The target is holo-[acyl-carrier-protein] synthase from Bacillota, the enzyme that attaches a phosphopantetheine arm to acyl carrier protein. The site is a surface of helices, loops and short stretches of strand, and the binder is an antibody Fv.

Target sequence: MSILGCGVDIVETERIAKAVARTRFQERVFSQAEREQLAGKGTQSWAGRFAAKEAVMKAIGTGWSRGVGFGQIEILTLETGRPIVKLSGTALEISRTLGVKEIFVSISHSRDYAVAFAVAVGEEM

Starting design: VH: QVQLLQGGAGLLKPSETLSLTCAVYGGSFDVQKWSWIRQPPGKGLEWIGEINFFELTNYNPSLESRISISVDTSKNQVFLRVRFVTAADTAVYFCSGILGSDDSGENIEIWGQGTMVTVSS VL: DIVMTQSPLSLPVTPGEPASISCRSSQSLLNRNGFLSLVWYLQKPGQAPHLLIYLGSRRASGVPGRFSGSGSGTDFTLKISRVEVEDVGVYYCMQLLEPPRTFGQGTKLEIK

Predicted starting complex, target first:
Amino acid sequence: MSILGCGVDIVETERIAKAVARTRFQERVFSQAEREQLAGKGTQSWAGRFAAKEAVMKAIGTGWSRGVGFGQIEILTLETGRPIVKLSGTALEISRTLGVKEIFVSISHSRDYAVAFAVAVGEEM
Amino acid sequence: QVQLLQGGAGLLKPSETLSLTCAVYGGSFDVQKWSWIRQPPGKGLEWIGEINFFELTNYNPSLESRISISVDTSKNQVFLRVRFVTAADTAVYFCSGILGSDDSGENIEIWGQGTMVTVSS
Amino acid sequence: DIVMTQSPLSLPVTPGEPASISCRSSQSLLNRNGFLSLVWYLQKPGQAPHLLIYLGSRRASGVPGRFSGSGSGTDFTLKISRVEVEDVGVYYCMQLLEPPRTFGQGTKLEIK
């Protein structure tokens, strides 16, 4: 098992606050399960989840890419509070092509910023 | 179904400012990234610049001093301005956008119909 | 700026035959994960371009299976396994590794 990629993203919470105010943005970026976990949470939690999606996109090497959308990279929180990554569609296919077995994320935020770091691990193909 | 619809004046005199618009029609979508591309008659494509929904821009250095790209995210519209136009700016101007699909979360790329811009001599 | 060079610039083909279009970049388009920051577009007569291939080899949604893309660091190929009349137009490669985004000159595919 080796590190196949990593990604980091930082986002201003105010930018996310403005975007999340639009229902269409919420539905486009976040899955139903993600929105259920984020319901009632402050902007920093939404920004952290967004930054994690961006970090995962970078870790699997697509970064900003055609064919790979935010809905294909789902960031959920376990009962322990630990974030986990679920991939679907093209994002999943790309990860498998790279030999990715697991993606780890860490999220931190403050009033003004959220940051996320992602590490893709597996076996080189 | 979903389309990018372009607007703006297509006939200009030298030294005027070109102003073009592009908007999503046929649905309510958040555009992840807008781009402007132009094509002089009978010639190839030239990338002008791009802007994402955080309003971060990248411009072609050859045009950077004369252009600005801005977005109105509430109206899902993008704008292009090109100052001090000359005959060399005569081209078809396209907008393009990266949009998320409602069904799968897959991003798609769509282009506007193009706006012919002619700078008179 | 990354220069993209296409060949041939004109490609007359007979329907049913294969076609191959080359694109070369002035520097490697491999990202750190082995994907190519390269896309292919087709511009049919009188239309805007539309996306065929992204990441060097992946077909966009709705693109027929007869289209395929491949390449290595600086050399890329778009193949059409059997050309159909509807494939007429100008094909462009474009690099997405870094701004400014740059296109190849275009390859005009015509039916003989």
């Amino acid at each position: 098992m080796s590190i196949l990629g990593c990604g980091v993203d930082i986002v201003e919470t105010e930018r996310i606050a403005k975007a999340v105010a639009r229902t269409r943005f919420q539905e486009r970026v976040f899955s139903q399960a993600e929105r259920e976990q984020l319901a009632g949470k402050g902007t920093q939690s939404w920004a952290g989840r967004f930054a994690a999606k961006e970090a995962v996109m970078k870790a699997i090497g697509t970064g900003w890419s055609r064919g790979v959308g935010f809905g294909q990279i789902e960031i959920l929180t376990l009962e322990t509070g630990r974030p986990i990554v679920k991939l679907s569609g093209t994002a999943l296919e790309i990860s498998r092509t790279l030999g990715v077995k697991e993606i780890f994320v860490s999220i931190s935020h403050s009033r003004d910023y959220a940051v996320a770091f992602a590490v893709a691990v597996g076996e080189e193909m | 179904q979903v389309q990018l619809l372009q607007g703006g004046a297509g006939l200009l005199k030298p030294s005027e400012t070109l102003s073009l618009t592009c908007a999503v029609y046929g649905g309510s979508f958040d555009v992840q990234k807008w781009s402007w591309i132009r094509q002089p008659p009978g010639k190839g494509l030239e990338w002008i610049g791009e802007i994402n929904f955080f309003e971060l821009t990248n411009y072609n250095p050859s045009l950077e001093s004369r252009i600005s790209i801005s977005v109105d995210t509430s109206k899902n519209q993008v704008f292009l301005r090109v100052r001090f136009v000359t005959a060399a700016d005569t081209a078809v101007y396209f907008c393009s956008g990266i949009l998320g699909s409602d069904d799968s979360g897959e991003n798609i790329e769509i282009w506007g119909q193009g706006t012919m811009v002619t700078v008179s001599s | 700026d990354i220069v993209m060079t296409q060949s041939p610039l004109s490609l007359p083909v007979t329907p049913g035959e294969p076609a191959s279009i080359s694109c070369r970049s002035s520097q490697s388009l491999l990202n750190r994960n082995g994907f190519l920051s390269l896309v292919w577009y087709l511009q049919k007569p009188g239309q805007a371009p539309h996306l065929l291939i992204y990441l060097g080899s992946r077909r966009a949604s709705g693109v027929p299976g007869r289209f395929s893309g491949s390449g290595s660091g600086t050399d890329f190929t778009l193949k059409i396994s059997r050309v159909e009349v509807e494939d007429v137009g100008v094909y462009y490669c474009m690099q997405l590794l870094e701004p400014p985004r740059t296109f190849g000159q275009g390859t005009k595919l015509e039916i003989k």

Residues are numbered sequentially along each chain, not by an antibody scheme, and binder residues are marked heavy or light. Structures and outcomes alike come from computation, not from an assay. Each round is built on and compared with the template, the best design so far.

## Round 1

The substitutions are heavy S28→K/I98→K/G100→A. Heavy S28 lies against target R24, I98 rests on target W64 and R66, and the G100 backbone hydrogen-bonds to target R28.

The variant underperforms in silico, and no reliable complex emerges. Lysines beside target arginines may be repelled, but the three changes cannot be separated.

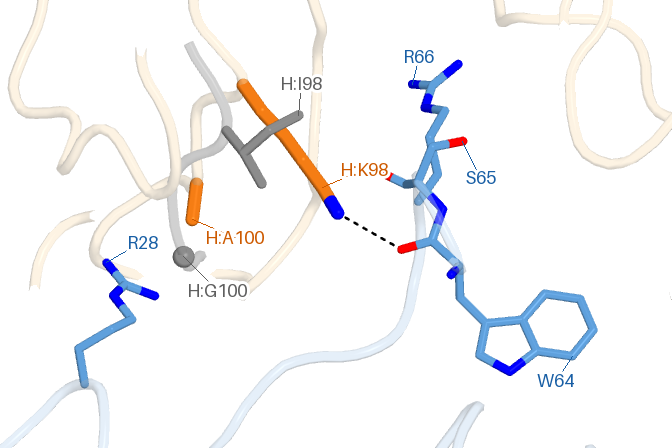
Heavy I98→K/G100→A near target R28, W64 and R66, with old side chains gray, new ones orange and target residues blue. Dashes in these pictures mark polar contacts in a single prediction; the text goes by what most predictions agree on, which may be fewer bonds.

## Round 2

Heavy N107→D alters a CDR-H3 residue that pairs backbones with target G67, touches target V68 and hydrogen-bonds to its backbone.

The result is a predicted loss, with no dependable pose. Aspartate keeps the shape but lacks the amide donor, so it probably sets a negative charge against a backbone carbonyl.

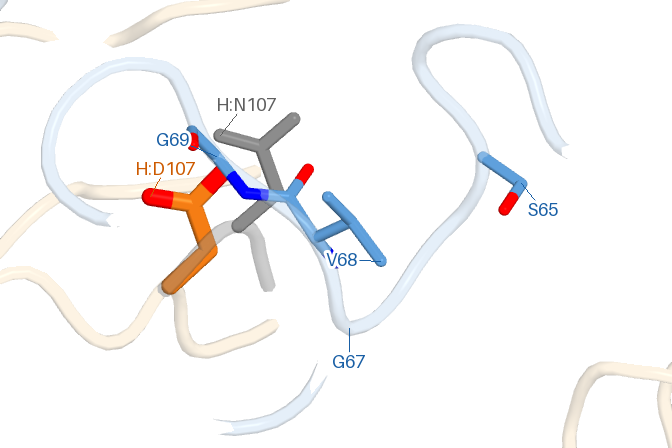
Heavy N107→D beside target G67, V68 and G69.

## Round 3

Heavy G100→Y/D102→G come with light F35→T. Heavy G100 bonds to target R28 through its backbone, D102 forms salt bridges with target R24 and R28, and light F35 covers target I94 and L98.

This combination underperforms in silico and cannot be placed with confidence. Lost charge pairing, reduced hydrophobic cover or crowding by tyrosine could each contribute.

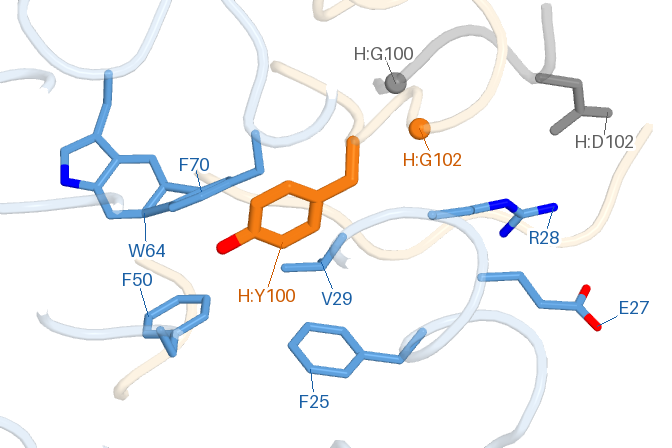
Heavy G100→Y/D102→G near target F25, R28 and W64.

## Round 4

Heavy K33→E/S101→Y join light N33→T. Heavy K33 touches target W64 near the like-charged R66, and the S101 backbone bonds to target R28. Light N33 hydrogen-bonds to the backbone of target A59 and I60 and touches G61 and L98.

A predicted loss follows, and the pose is uncertain. Glutamate looks suited to target R66, but any benefit could be masked by the tyrosine's bulk or the missing asparagine bonds.

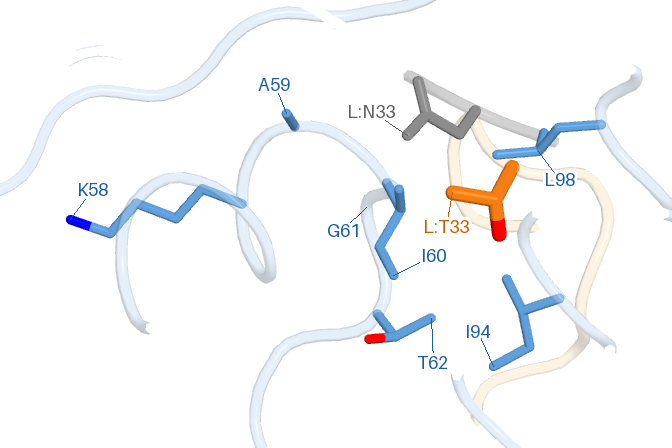
Light N33→T near target A59, I60 and G61.

## Round 5

The pair here is heavy V31→I and light F35→L. Heavy V31 has no persistent target contact, while light F35 in CDR-L1 sits on target I94 and L98.

The variant outperforms in silico and becomes the template. Heavy I31 still has no persistent contact, and light L35 lies against target G61, T62 and I94. Light Y54 reaches target T90, though light R32 and heavy G105 lose hydrogen bonds. Leucine may fit between loop and helix better than a flat ring, but an indirect effect of heavy I31 is possible.

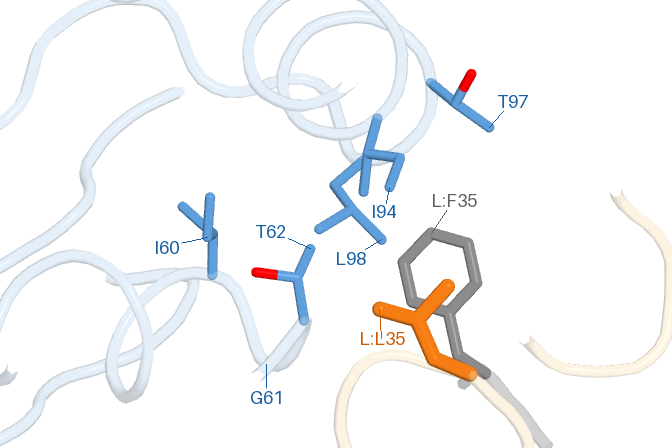
Light F35→L among target G61, T62, I94 and L98.

## Round 6

Heavy F54→Y changes a CDR-H2 ring that contacts target R15, I16, A19 and F50.

The predicted gain is large, and the substitution is carried forward. The tyrosine hydrogen-bonds to target D9 and E54, lies against V11 and E54, and bonds to R15 through its backbone. Neighboring heavy F53 takes over contact with target R15 and I16. The likely reason is that the hydroxyl gives the acidic residues a donor while the ring still suits their hydrophobic surroundings.

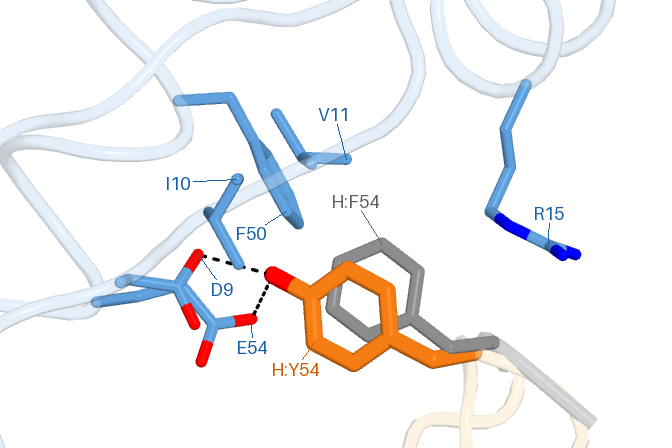
Heavy F54→Y near target D9, V11, R15 and E54, with the old binder laid onto the new pose.

## Round 7

Heavy S28→N/G105→M accompany light N33→D. The heavy S28 backbone bonds to target R28, and G105 pairs backbones with target G69. Light N33 bonds to the backbone of target L4 and A59 and touches I60 and G61.

The variant underperforms badly in silico, leaving no trustworthy pose. As in round 2, aspartate may be unable to serve backbone carbonyls, although either heavy-chain change could also be responsible.

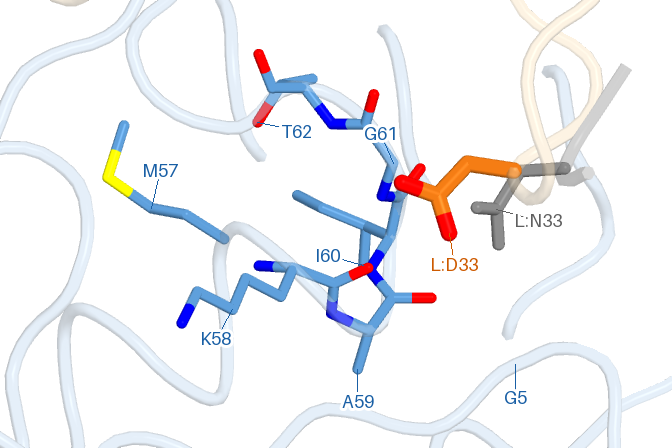
Light N33→D near target A59, I60 and G61, with the variant laid onto the template's pose.

## Round 8

Light S37→F replaces a CDR-L1 serine with no lasting target contact.

The prediction is essentially unchanged, so the template stays. The ring only grazes target G61 and T62, while light N33 loses its contact with G61. There seems to be room here but little to gain.

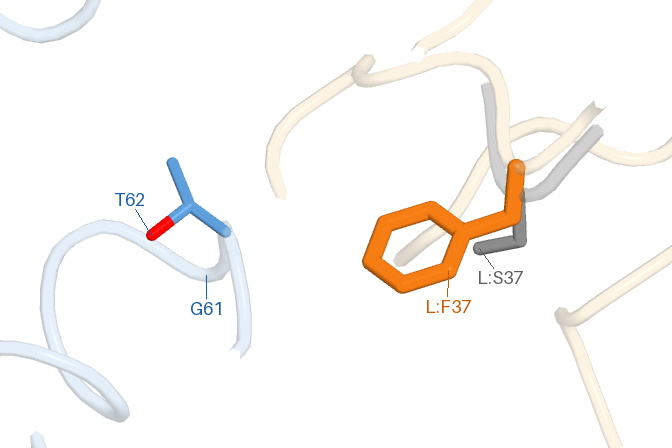
Light S37→F beside target G61 and T62.

## Round 9

Heavy L56→K/S104→N are combined with light R58→Y. Heavy L56 has no regular contact, and S104 brushes target Q72. Light R58 forms a salt bridge with target E93 and leans on I94.

Together they give a predicted loss. The heavy positions keep their minimal roles, and light Y58 touches target E93 and I94 without pairing charges. The missing salt bridge is the likeliest cause, though it is not isolated.

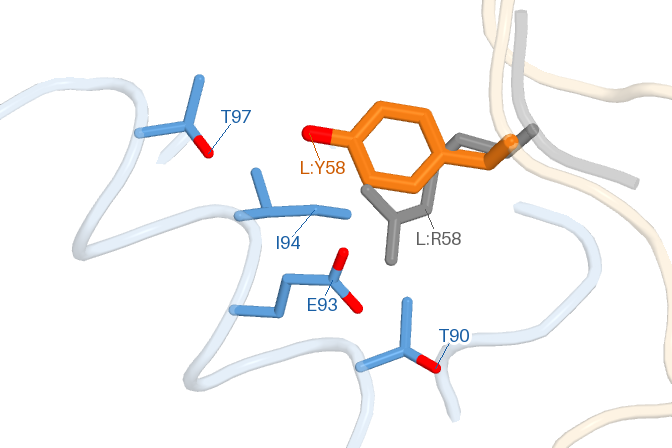
Light R58→Y beside target E93 and I94.

## Round 10

Heavy G105→L adds a side chain where CDR-H3 pairs backbones with target G69.

It underperforms in silico. Yet the backbone pairing survives, and the new residue meets target G71 and Q72 and adds a backbone hydrogen bond to Q72. The contacts do not explain the loss; the loop may need glycine's flexibility.

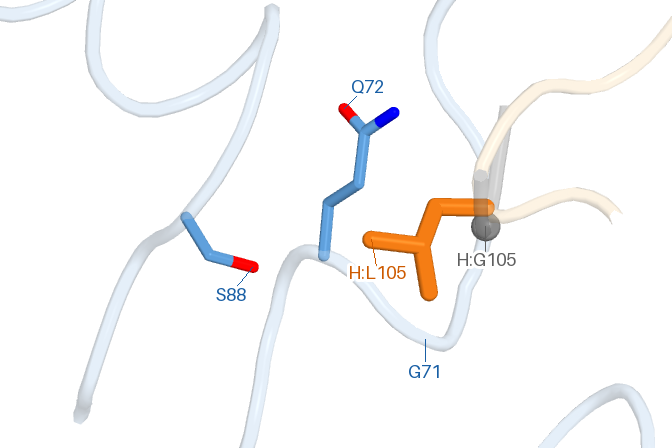
Heavy G105→L near target G71 and Q72.

## Round 11

Heavy G100→P is tried with light S37→F. The glycine now only skims target R28, and the serine has no lasting contact.

The variant is level with the template in silico and is not kept. Heavy P100 and F29 settle against target R28, and light F37 grazes target G61, T62 and S65. Heavy D30 loses a salt bridge to target R28 acquired in round 6, perhaps offsetting the new packing.

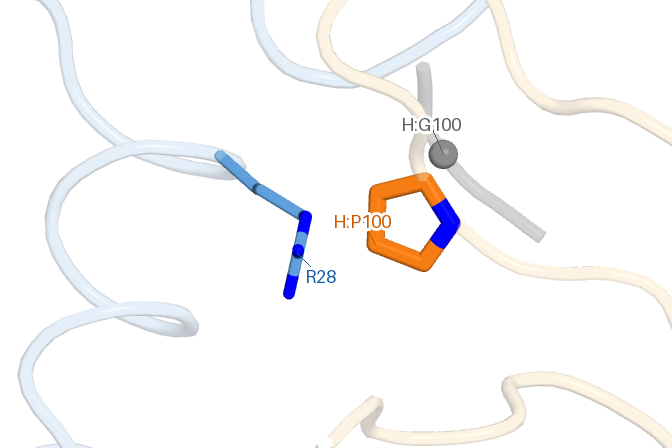
Heavy G100→P beside target R28.

## Round 12

Light L35→P replaces the leucine now touching target G61, T62, I94 and L98.

A large predicted loss results. Proline retains only target G61 and I94, and light N31 and N33 lose hydrogen bonds to the backbone of target G61 and L4, respectively. Its short, rigid ring probably both underfills the patch and distorts CDR-L1.

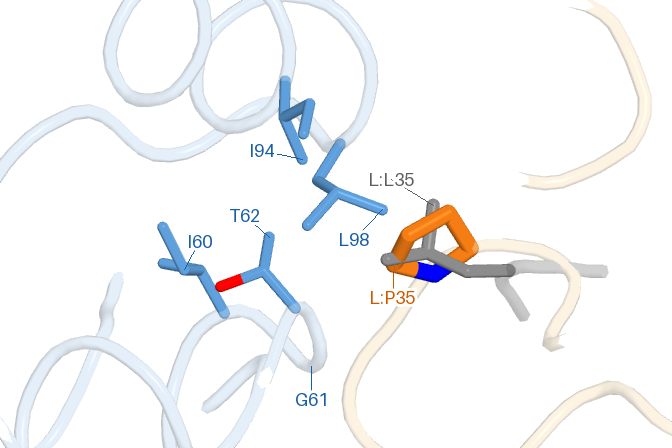
Light L35→P among target G61, T62, I94 and L98.

## Round 13

Heavy D102→N neutralizes a CDR-H3 aspartate lying against target R28.

The change underperforms in silico. Asparagine holds no steady contact, and heavy N107 loses its bond to target V68, although heavy S101 gains a backbone bond to target R28. Attraction to the arginine may help position the loop even without a salt bridge.

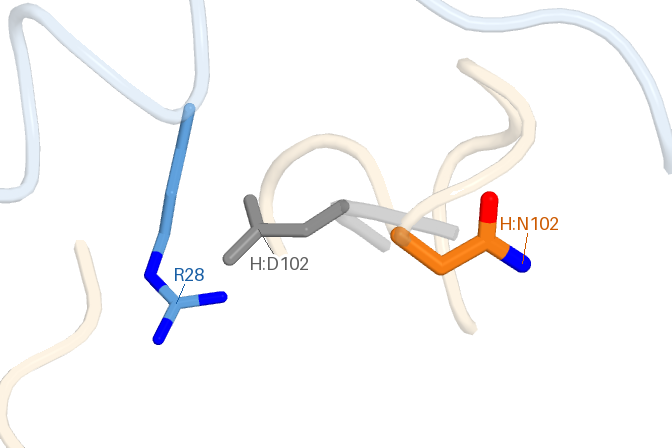
Heavy D102→N near target R28.

## Round 14

The substitutions are heavy Q32→F/S101→G/S104→N. Q32 in CDR-H1 touches target W64 and F70, S101 has no stable contact, and S104 brushes target Q72.

This is a predicted gain, and all three enter the template. Heavy F32 nestles among target F25, F50, W64 and F70, while G101 and N104 barely reach target R28 and Q72. Heavy F53 picks up target W64, and heavy F29 meets target R28 as heavy D30 loses its salt bridge there. Filling the aromatic cluster is the most plausible cause, but F32 is not tested alone.

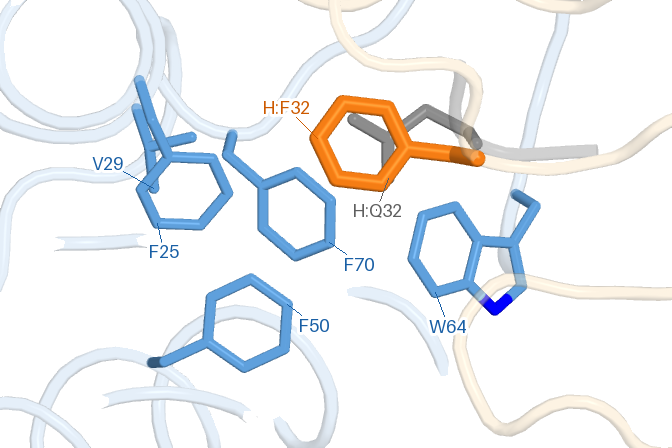
Heavy Q32→F among target F25, F50, W64 and F70.

## Round 15

Heavy F29→V shrinks the CDR-H1 residue resting on target R28.

The predicted loss is large. Valine keeps no steady contact and the pose shifts, separating heavy S28 from target R28 and heavy F32 from target F50. The ring probably supports the loop's shape as well as packing on the arginine.

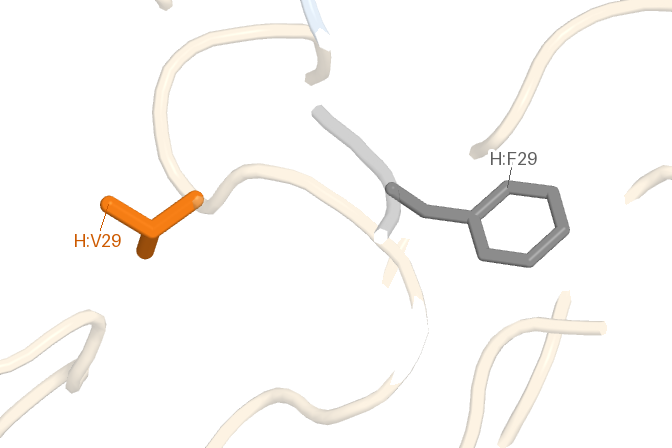
Heavy F29→V, with the old binder laid onto the new pose and no target residue close enough to draw.

## Round 16

Heavy I98→F/E109→R are paired with light L96→F. Heavy E109 forms a salt bridge with target R66. Heavy I98 and light L96 lightly touch that arginine, and I98 also grazes target W64.

In silico, the variant underperforms by a wide margin and has no credible pose. Charge reversal facing target R66 is the obvious suspect, though two new rings could also crowd it.

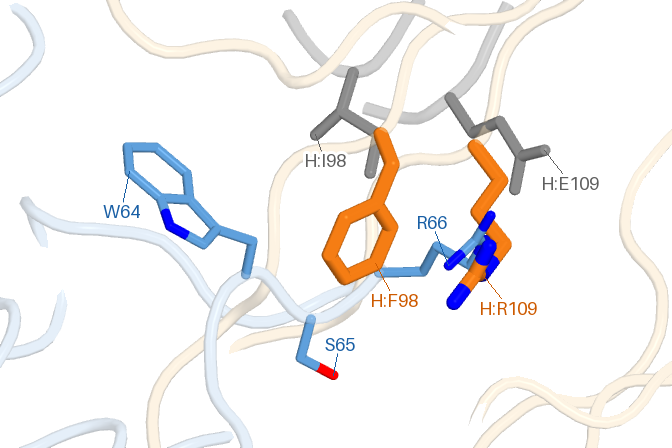
Heavy I98→F/E109→R near target W64 and R66, with the variant laid onto the template's pose.

## Round 17

Light L96→A trims a CDR-L3 leucine in slight contact with target R66.

The outcome is a predicted loss. Alanine still grazes the arginine, but the pose moves, and heavy S28 and F32 lose target R28 and F50, respectively. Local contacts explain little; leucine may help brace the antibody's loops.

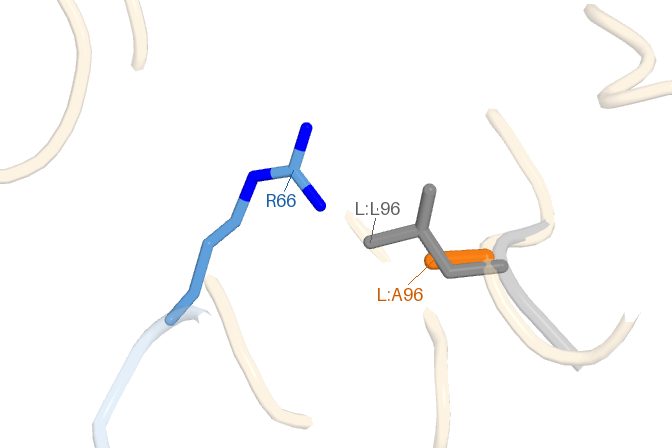
Light L96→A beside target R66, with the old binder laid onto the new pose.

## What the predictions favor

The best design is the round 14 template, which carries heavy V31→I/Q32→F/F54→Y/S101→G/S104→N and light F35→L. It far outperforms the start in silico, with a confidently modelled interface.

Final design: VH: QVQLLQGGAGLLKPSETLSLTCAVYGGSFDIFKWSWIRQPPGKGLEWIGEINFYELTNYNPSLESRISISVDTSKNQVFLRVRFVTAADTAVYFCSGILGGDDNGENIEIWGQGTMVTVSS VL: DIVMTQSPLSLPVTPGEPASISCRSSQSLLNRNGLLSLVWYLQKPGQAPHLLIYLGSRRASGVPGRFSGSGSGTDFTLKISRVEVEDVGVYYCMQLLEPPRTFGQGTKLEIK

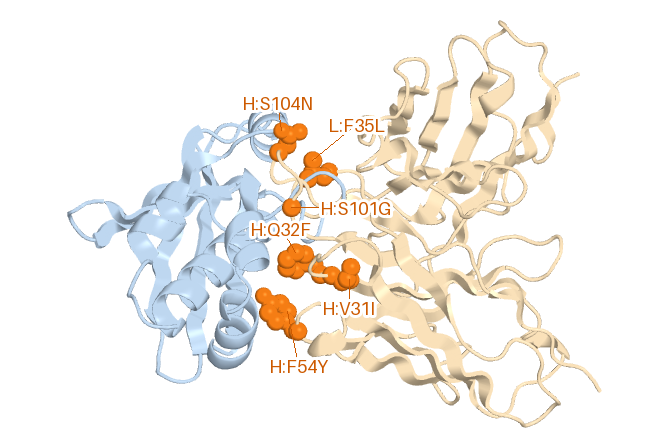
The final complex, with the target pale blue, the binder pale orange and side chains that differ from the start as orange spheres.

The predictions favor aromatic rings at heavy 32 and 53 against the cluster of target F25, F50, W64 and F70, and at heavy 29 against target R28. The clearest single gain is tyrosine at heavy 54, whose hydroxyl reaches target D9. Light 35 appears to suit leucine, beside target G61, I94 and L98.

Around this core, the models favor complementary charges: heavy E109 for target R66, heavy D102 near target R28, and light R58 for target E93. Exposed target backbone is served by asparagines at heavy 107 and light 33, and by glycine at heavy 105. The evidence for heavy 32 and 109 and light 33 and 58 comes only from combined substitutions.

The predictions argue against aspartate in place of those asparagines, new positive charge near target R66, proline at light 35, bulk at heavy 105, and smaller side chains at heavy 29 or light 96. Extra contacts at the rim, as at light 37, bring no predicted gain by themselves.